User: The target is a bacterial plasmid stabilization protein: MNIRLLEPAQTELDGAIEWYASQAPGLGQAFLLETLKTLKLISQFPNAWHPLSPTLRRCRLNRFPYSIIYSADESDLLVIAVAHQHRKPQYWKNRVQAR
The starting minibinder is: SREARRLLLNVMLLIINNDKGDPKGYRRAIAEAVKKNPDVREEFIAVLESFADSLDDGDDSSAKSVFKELIRELRELT

Co-folded model of the target and the binder:
């Protein structure tokens, strides 16, 4: 399964890593590692996680207040957002709406 | 640096996406990426080391071994 991030999701991931790196040694790397492990779990079990809509799901990180918002089909896993739990609900919805 | 993190992410995604492992294929892709980005080589190795050390020896032992071998190979590119 091919894993891809939308650019806004990549920016959110970069920002979270930089934030945690500024808080304690190794914490940014821990966040990135947890994210990669979560993406691996999603790729193995794409339908096991909380549904948000017919096409979107959410999988929460174990140790951080973030969730992976994603869409998956038989060949592709698309990360729509790397969302902090305190962000406005569904703030990412325009990333997947019609052009 | 942000560029180094994006390179690391792309490499880690290549490893994750190759669940049966073609080590010759993704080793070659990694070597090319490091050659194109020599300024980030040491930071990349350091981050890979940190992630390899944080992996669980139980469930992640195969992935940990792959990362350790990759780190050794990247150090030999110097």
């Amino acid at each position: 399964m091919n894993i891809r991030l939308l650019e806004p999701a990549q920016t959110e991931l970069d920002g979270a890593i930089e934030w945690y790196a500024s808080q304690a040694p190794g914490l940014g790397q821990a966040f990135l590692l947890e994210t990669l492990k979560t993406l691996k779990l999603i790729s193995q079990f794409p339908n096991a996680w909380h549904p948000l809509s017919p096409t979107l799901r959410r999988c929460r990180l174990n140790r951080f207040p973030y969730s992976i918002i994603y869409s998956a089909d038989e060949s592709d896993l698309l990360v729509i957002a790397v969302a902090h739990q305190h962000r406005k609900p569904q703030y990412w919805k325009n990333r997947v709406q019609a052009r | 640096s942000r560029e180094a993190r994006r390179l690391l992410l792309n490499v880690m995604l290549l490893i994750i996406n190759n669940d049966k492992g073609d080590p010759k294929g993704y080793r070659r892709a990694i070597a090319e990426a490091v050659k194109k980005n020599p300024d980030v080589r040491e930071e990349f190795i350091a981050v890979l080391e940190s992630f390899a050390d944080s992996l669980d020896d139980g469930d992640d032992s195969s992935a940990k071994s792959v990362f350790k071998e990759l780190i050794r190979e990247l150090r030999e590119l110097t």

Expert: The structures and binding effects discussed here are all computed rather than measured, so they may be mistaken.

User: What does I16->M do to the binder's affinity for the target?

Expert: It raises the predicted affinity. In the binder's first helix, I16 and M16 both lie against target K40. Nearby, binder N17 gains a hydrogen bond to the backbone of target I3 and binder L9 reaches target L32, while binder R5 leaves target I17. Unbranched, flexible methionine may let the helix settle more comfortably. This variant becomes the working design.

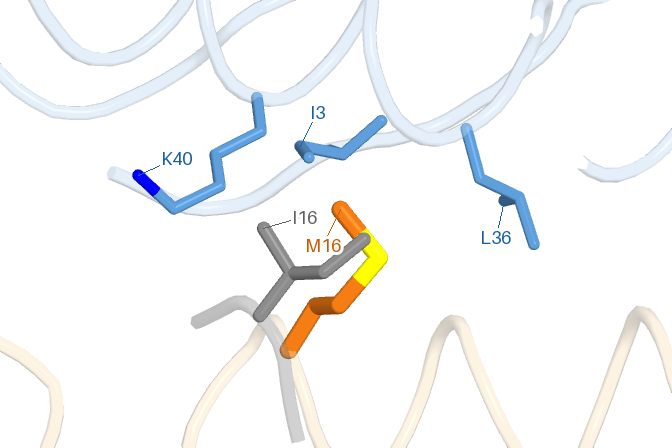
I16->M near target I3, L36 and K40, with the old side chain gray, the new one orange and the target's residues blue. The close-ups each come from a single predicted structure, whose polar contacts are dashed; the text goes by what most predictions agree on, which may be fewer bonds.

User: Could L9->F strengthen binding?

Expert: Yes, it is predicted to. From the first helix, binder L9 touches the target's L13, L32 and L36. Phenylalanine keeps those contacts and extends to target L5 and T35, so its broad ring probably fills this mostly hydrophobic pocket more completely. F9 joins M16 in the working design.

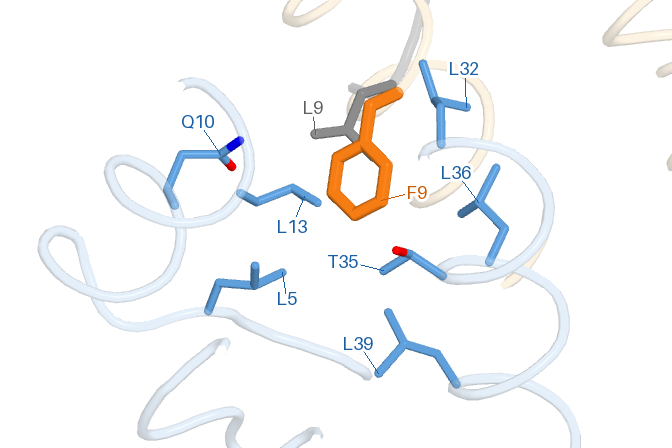
L9->F among target L5, L13, L32, T35 and L36.

User: If L13->V/L55->Q went into the binder, would the complex be more or less stable?

Expert: Much less stable, by prediction. Binder position 13, in the first helix, still touches target I3, and loop position 55 still touches target K40. However, the salt bridge from binder D60 to that lysine disappears, as does the contact between binder M16 and target L36. This variant alone cannot tell us which mutation is responsible, and neither is kept.

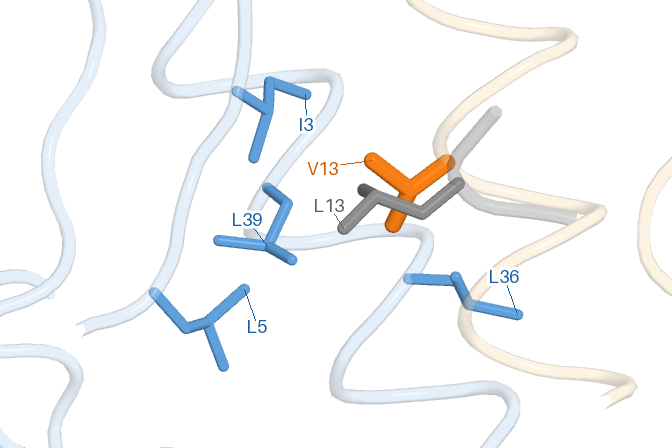
L13->V beside target I3, L5, L36 and L39.

User: Say whether S54->T hurts or helps binding.

Expert: Neither, according to the model. Binder S54, in the third helix, only grazes target K37. Threonine's extra methyl group makes fuller contact with the lysine but apparently adds little, so the working design keeps serine.

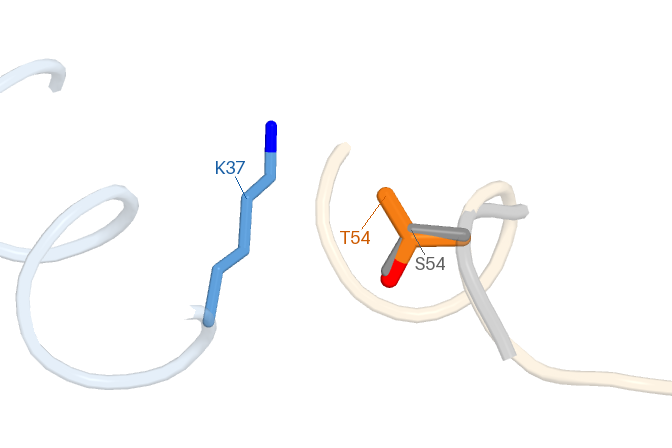
S54->T next to target K37.

User: Can you tell me whether M12->I/E43->A improves or worsens binding?

Expert: It worsens predicted binding. In the first helix, binder I12 meets target L36 as M12 does, but binder M16 loses touch with that leucine. In the third helix, E43 rests against target Q29, which the short alanine hardly reaches. Either the branching at 12 or the lost reach at 43 could be the cost, and both mutations are dropped.

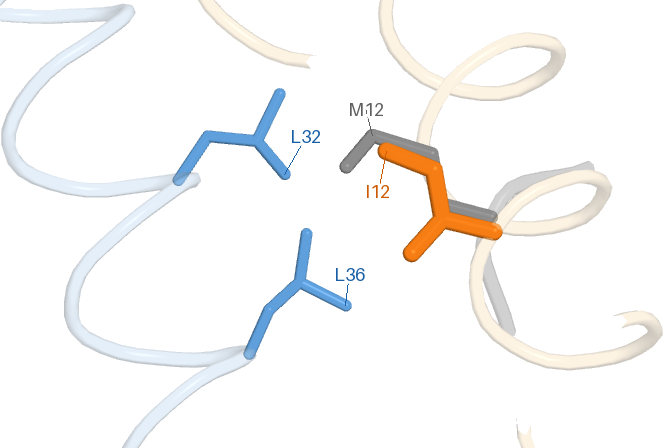
M12->I facing target L32 and L36.

User: What does L55->Q alone do to affinity?

Expert: It sharply lowers the predicted affinity. Glutamine stays against target K40 and even hydrogen bonds to it, yet the binder again loses D60's salt bridge to K40 and M16's contact with target L36. Leucine may support the lysine's hydrocarbon stem and leave its charged tip free for D60, whereas glutamine competes for the tip. The working design keeps L55.

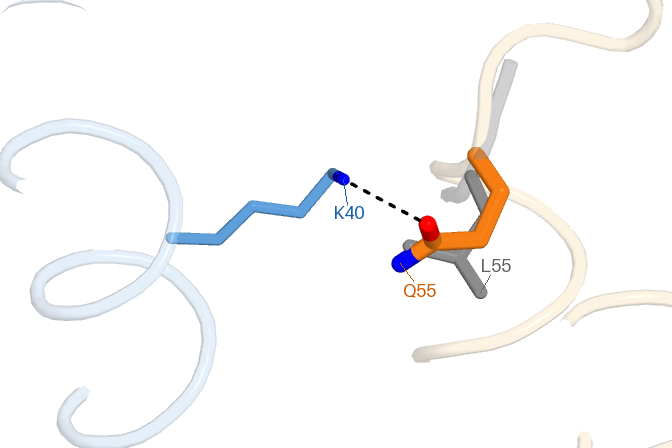
L55->Q beside target K40.

User: Could L13->V by itself boost binding?

Expert: No, predicted binding stays level. The smaller valine still reaches target I3, which points to L55->Q as the source of trouble in the earlier pair. Binder M16 loses its contact with target L36 here too, so that contact seems to matter little by itself. With nothing gained, L13 stays.

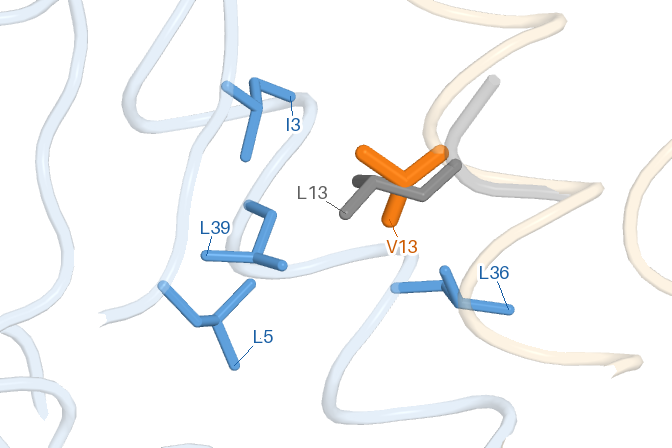
L13->V with target I3, L5, L36 and L39 around it.

User: With L13->I in the binder, would the complex be more or less stable?

Expert: About equally stable in the model. Isoleucine keeps the contact with target I3 and adds target L36, while binder M16 lets go of L36. The site seems to accept these branched hydrophobic side chains interchangeably, and the working design is unchanged.

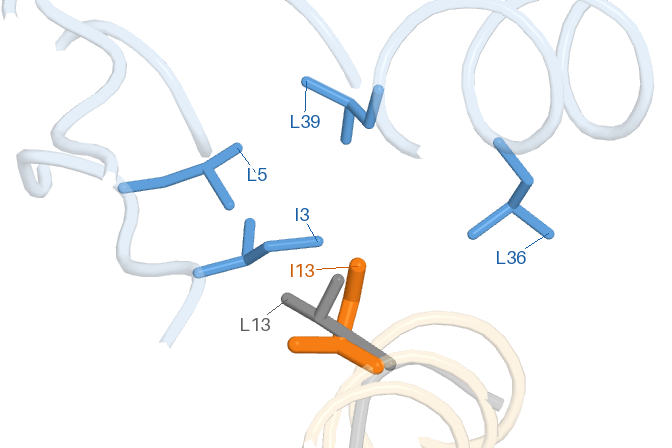
L13->I near target I3, L5, L36 and L39.

User: Does F9->H/F51->E hurt or help?

Expert: It is predicted to hurt badly. In the working design, F9 fills the pocket around target L5, L13, L32, T35 and L36, and F51, in the third helix, covers target L33, L36 and K37. The variant cannot be placed reliably on the target, so its new contacts are unknown. Putting polar histidine and charged glutamate against these leucines is plausibly costly, though their shares cannot be separated. Both phenylalanines stay.

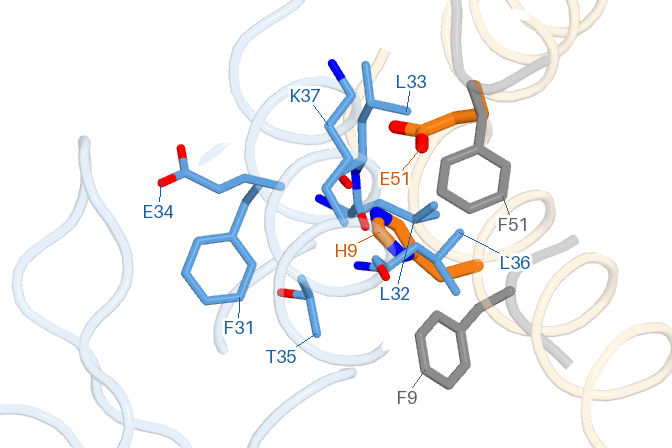
F9->H/F51->E, with the variant laid onto the earlier design's pose, beside target L32, L33, T35, L36 and K37.

User: Does S50->F improve or worsen binding?

Expert: It worsens it greatly, in the prediction. Binder S50, in the third helix, touches target L33, and phenylalanine touches both L33 and K37. But the neighboring binder F51 loses L33, and binder R6 and M16 lose close contact with target D14 and L36, respectively. The added ring may crowd F51 and shift the binder, so it is not adopted.

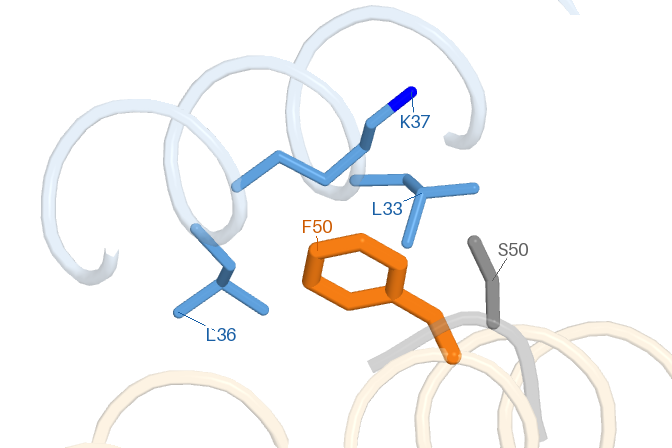
S50->F, with the old binder laid onto the new pose, near target L33, L36 and K37.

User: What does S50->Y/F51->L do to affinity?

Expert: Predicted affinity falls steeply. Binder S50 and F51 share target L33, with F51 also spanning L36 and K37, but the variant has no dependable modelled position from which to read contacts. The result fits a ring being unwelcome at 50, although shrinking F51 could also contribute. Neither mutation is carried forward.

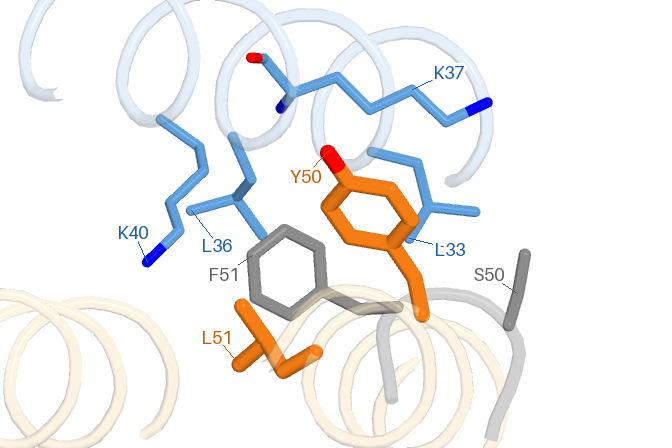
S50->Y/F51->L by target L33, L36, K37 and K40.

User: Could F9->T make binding stronger?

Expert: No, it is expected to weaken it. Of the pocket that F9 occupies, threonine reaches only target L32. Binder L8 and R5 pick up target L32 and A21, but binder R6 loses its salt bridge to target E7, and binder L13 trades target I3 for L5. A small, polar side chain probably leaves the pocket underfilled and lets the helix shift. F9 remains.

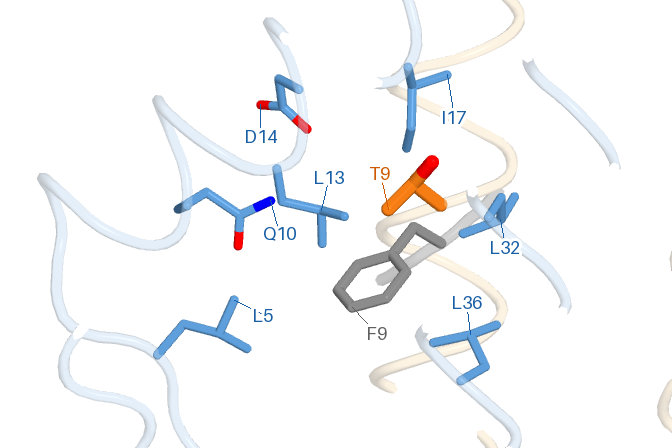
F9->T among target L5, L13, I17, L32 and L36.

User: Would F9->V make the complex more or less stable?

Expert: Less stable, the model suggests. Valine also reaches only target L32, and binder R6 and M16 lose target Q10 and L36, respectively. Valine is roughly threonine's size but nonpolar, so hydrophobicity alone seems insufficient here without the bulk to span the pocket. The working design keeps F9.

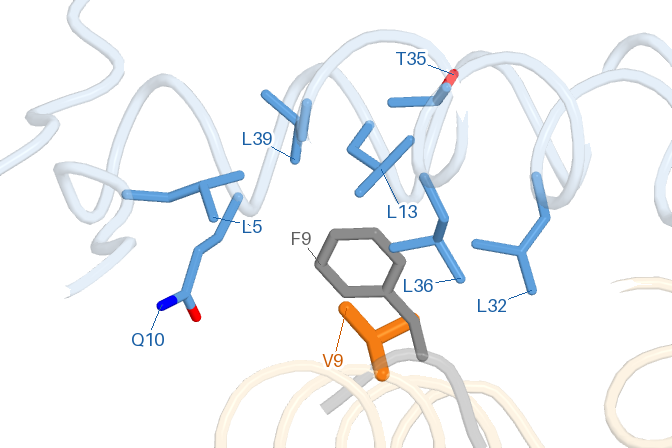
F9->V facing target L5, L13, L32, T35 and L36.

User: Say whether V40->L/S50->Q hurts or helps.

Expert: It helps, as computed. Both positions are in the binder's third helix. Position 40 makes no consistent contact with the target as either valine or leucine, and Q50 touches target L33 just as serine does, so the contacts do not explain the gain. Both new residues generally favor helices more than the old ones, which might steady the binder, but neither can be credited alone. Both enter the working design.

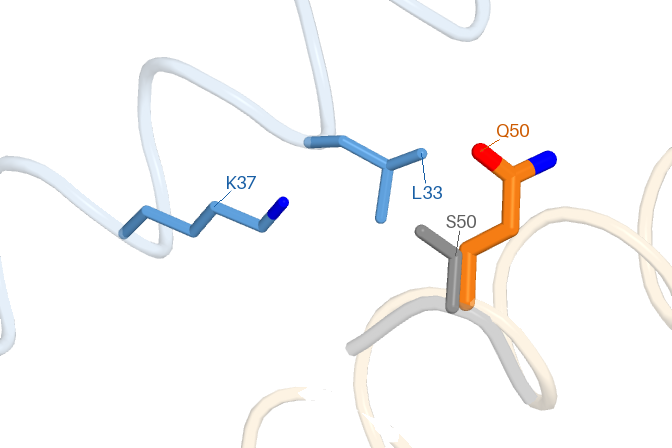
S50->Q next to target L33 and K37.

User: On this background, can you tell me whether S54->T improves or worsens binding?

Expert: Neither; it looks neutral in the prediction. Threonine again turns a glancing touch on target K37 into a closer one, with no clear benefit even with Q50 a helical turn away. S54 stays.

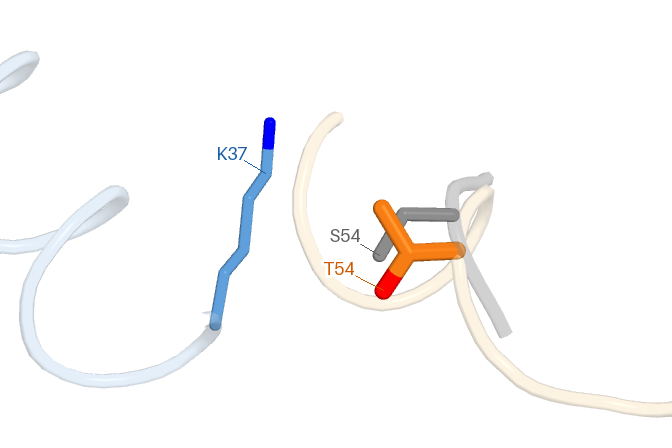
S54->T alongside target K37.

User: What does L13->V do to affinity now?

Expert: Nothing meaningful; predicted affinity holds steady. Valine maintains the contact with target I3. Binder F9 loses target T35 and binder N10 loses a hydrogen bond to target Q10, apparently at little cost. The working design retains leucine.

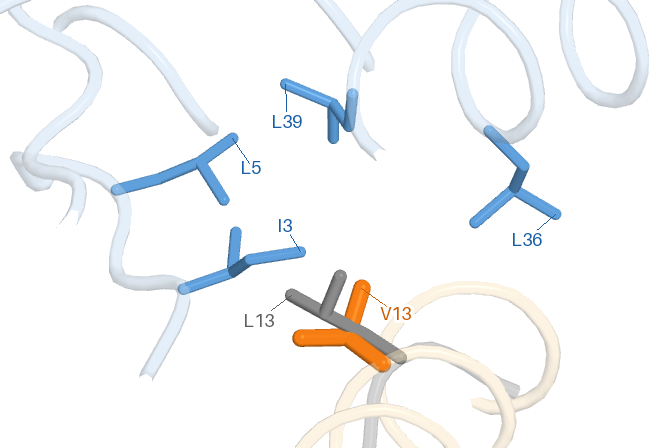
L13->V close to target I3, L5, L36 and L39.

User: Could L13->M boost binding?

Expert: No, it is predicted to reduce binding severely. Methionine extends past target I3 to L5 and L36, but the hydrogen bonds from binder N10 to target Q10 and from binder N17 to target N2 both disappear. Valine loses the N10 bond harmlessly, so that loss is unlikely to be the explanation. The longer chain may instead overfill the site and ease N17 away from the target's strand. L13 is kept.

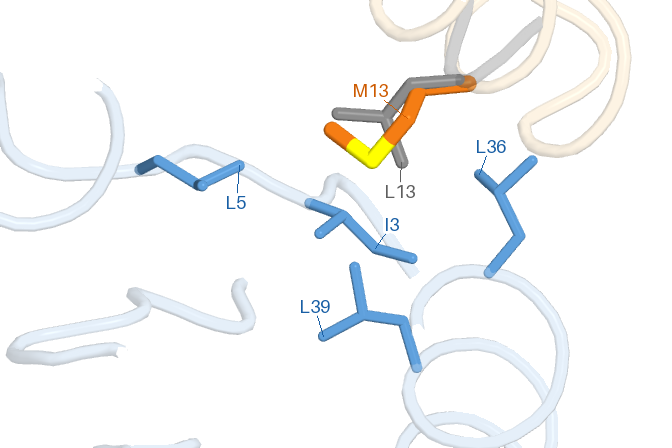
L13->M among target I3, L5, L36 and L39.

User: Which design comes out best overall?

Expert: The one carrying L9->F/I16->M/V40->L/S50->Q. It is predicted to bind far better than the starting design, and its interface is modelled with confidence.
Its sequence is: SREARRLLFNVMLLIMNNDKGDPKGYRRAIAEAVKKNPDLREEFIAVLEQFADSLDDGDDSSAKSVFKELIRELRELT

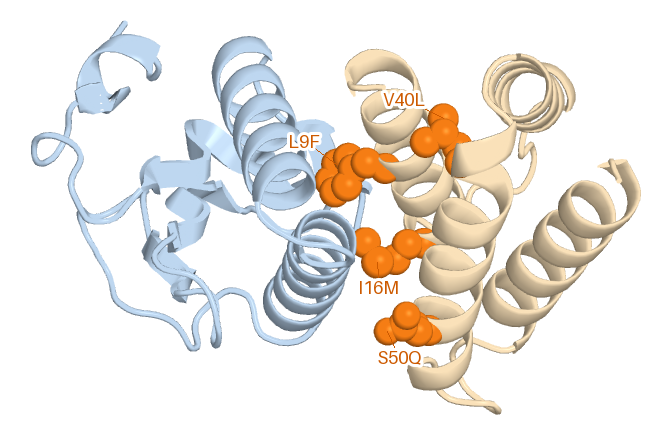
The whole final complex, with the target pale blue, the binder pale orange and the side chains that differ from the start as orange spheres.

User: What does this target want from a binder?

Expert: The predictions favor a well-fitted hydrophobic center with polar contacts around it. Binder position 9 does best with a large nonpolar ring reaching target L5, L13, L32, T35 and L36. Binder F51 covers target L33, L36 and K37, and M12 also meets L36; both look worth keeping, although they are only changed alongside other positions. Against target I3, position 13 accepts leucine, isoleucine or valine.

Around target K40, the models prefer methionine to isoleucine at 16, and leucine at 55 with the D60 salt bridge intact. At the other edges, binder R2 and R6 pair with the acidic target residues E18, E7 and D14, and binder N17 hydrogen bonds to target N2 and the backbone of I3, though these positions are never varied. Binder L40 and Q50 are favored as a pair, and 54 takes serine or threonine equally well.

The predictions argue against small side chains at 9, replacing both phenylalanines with polar residues, an aromatic ring at 50, methionine at 13 and glutamine at 55. Those last three can each add contacts while predicted binding drops sharply, so a new contact is worth judging by what it displaces.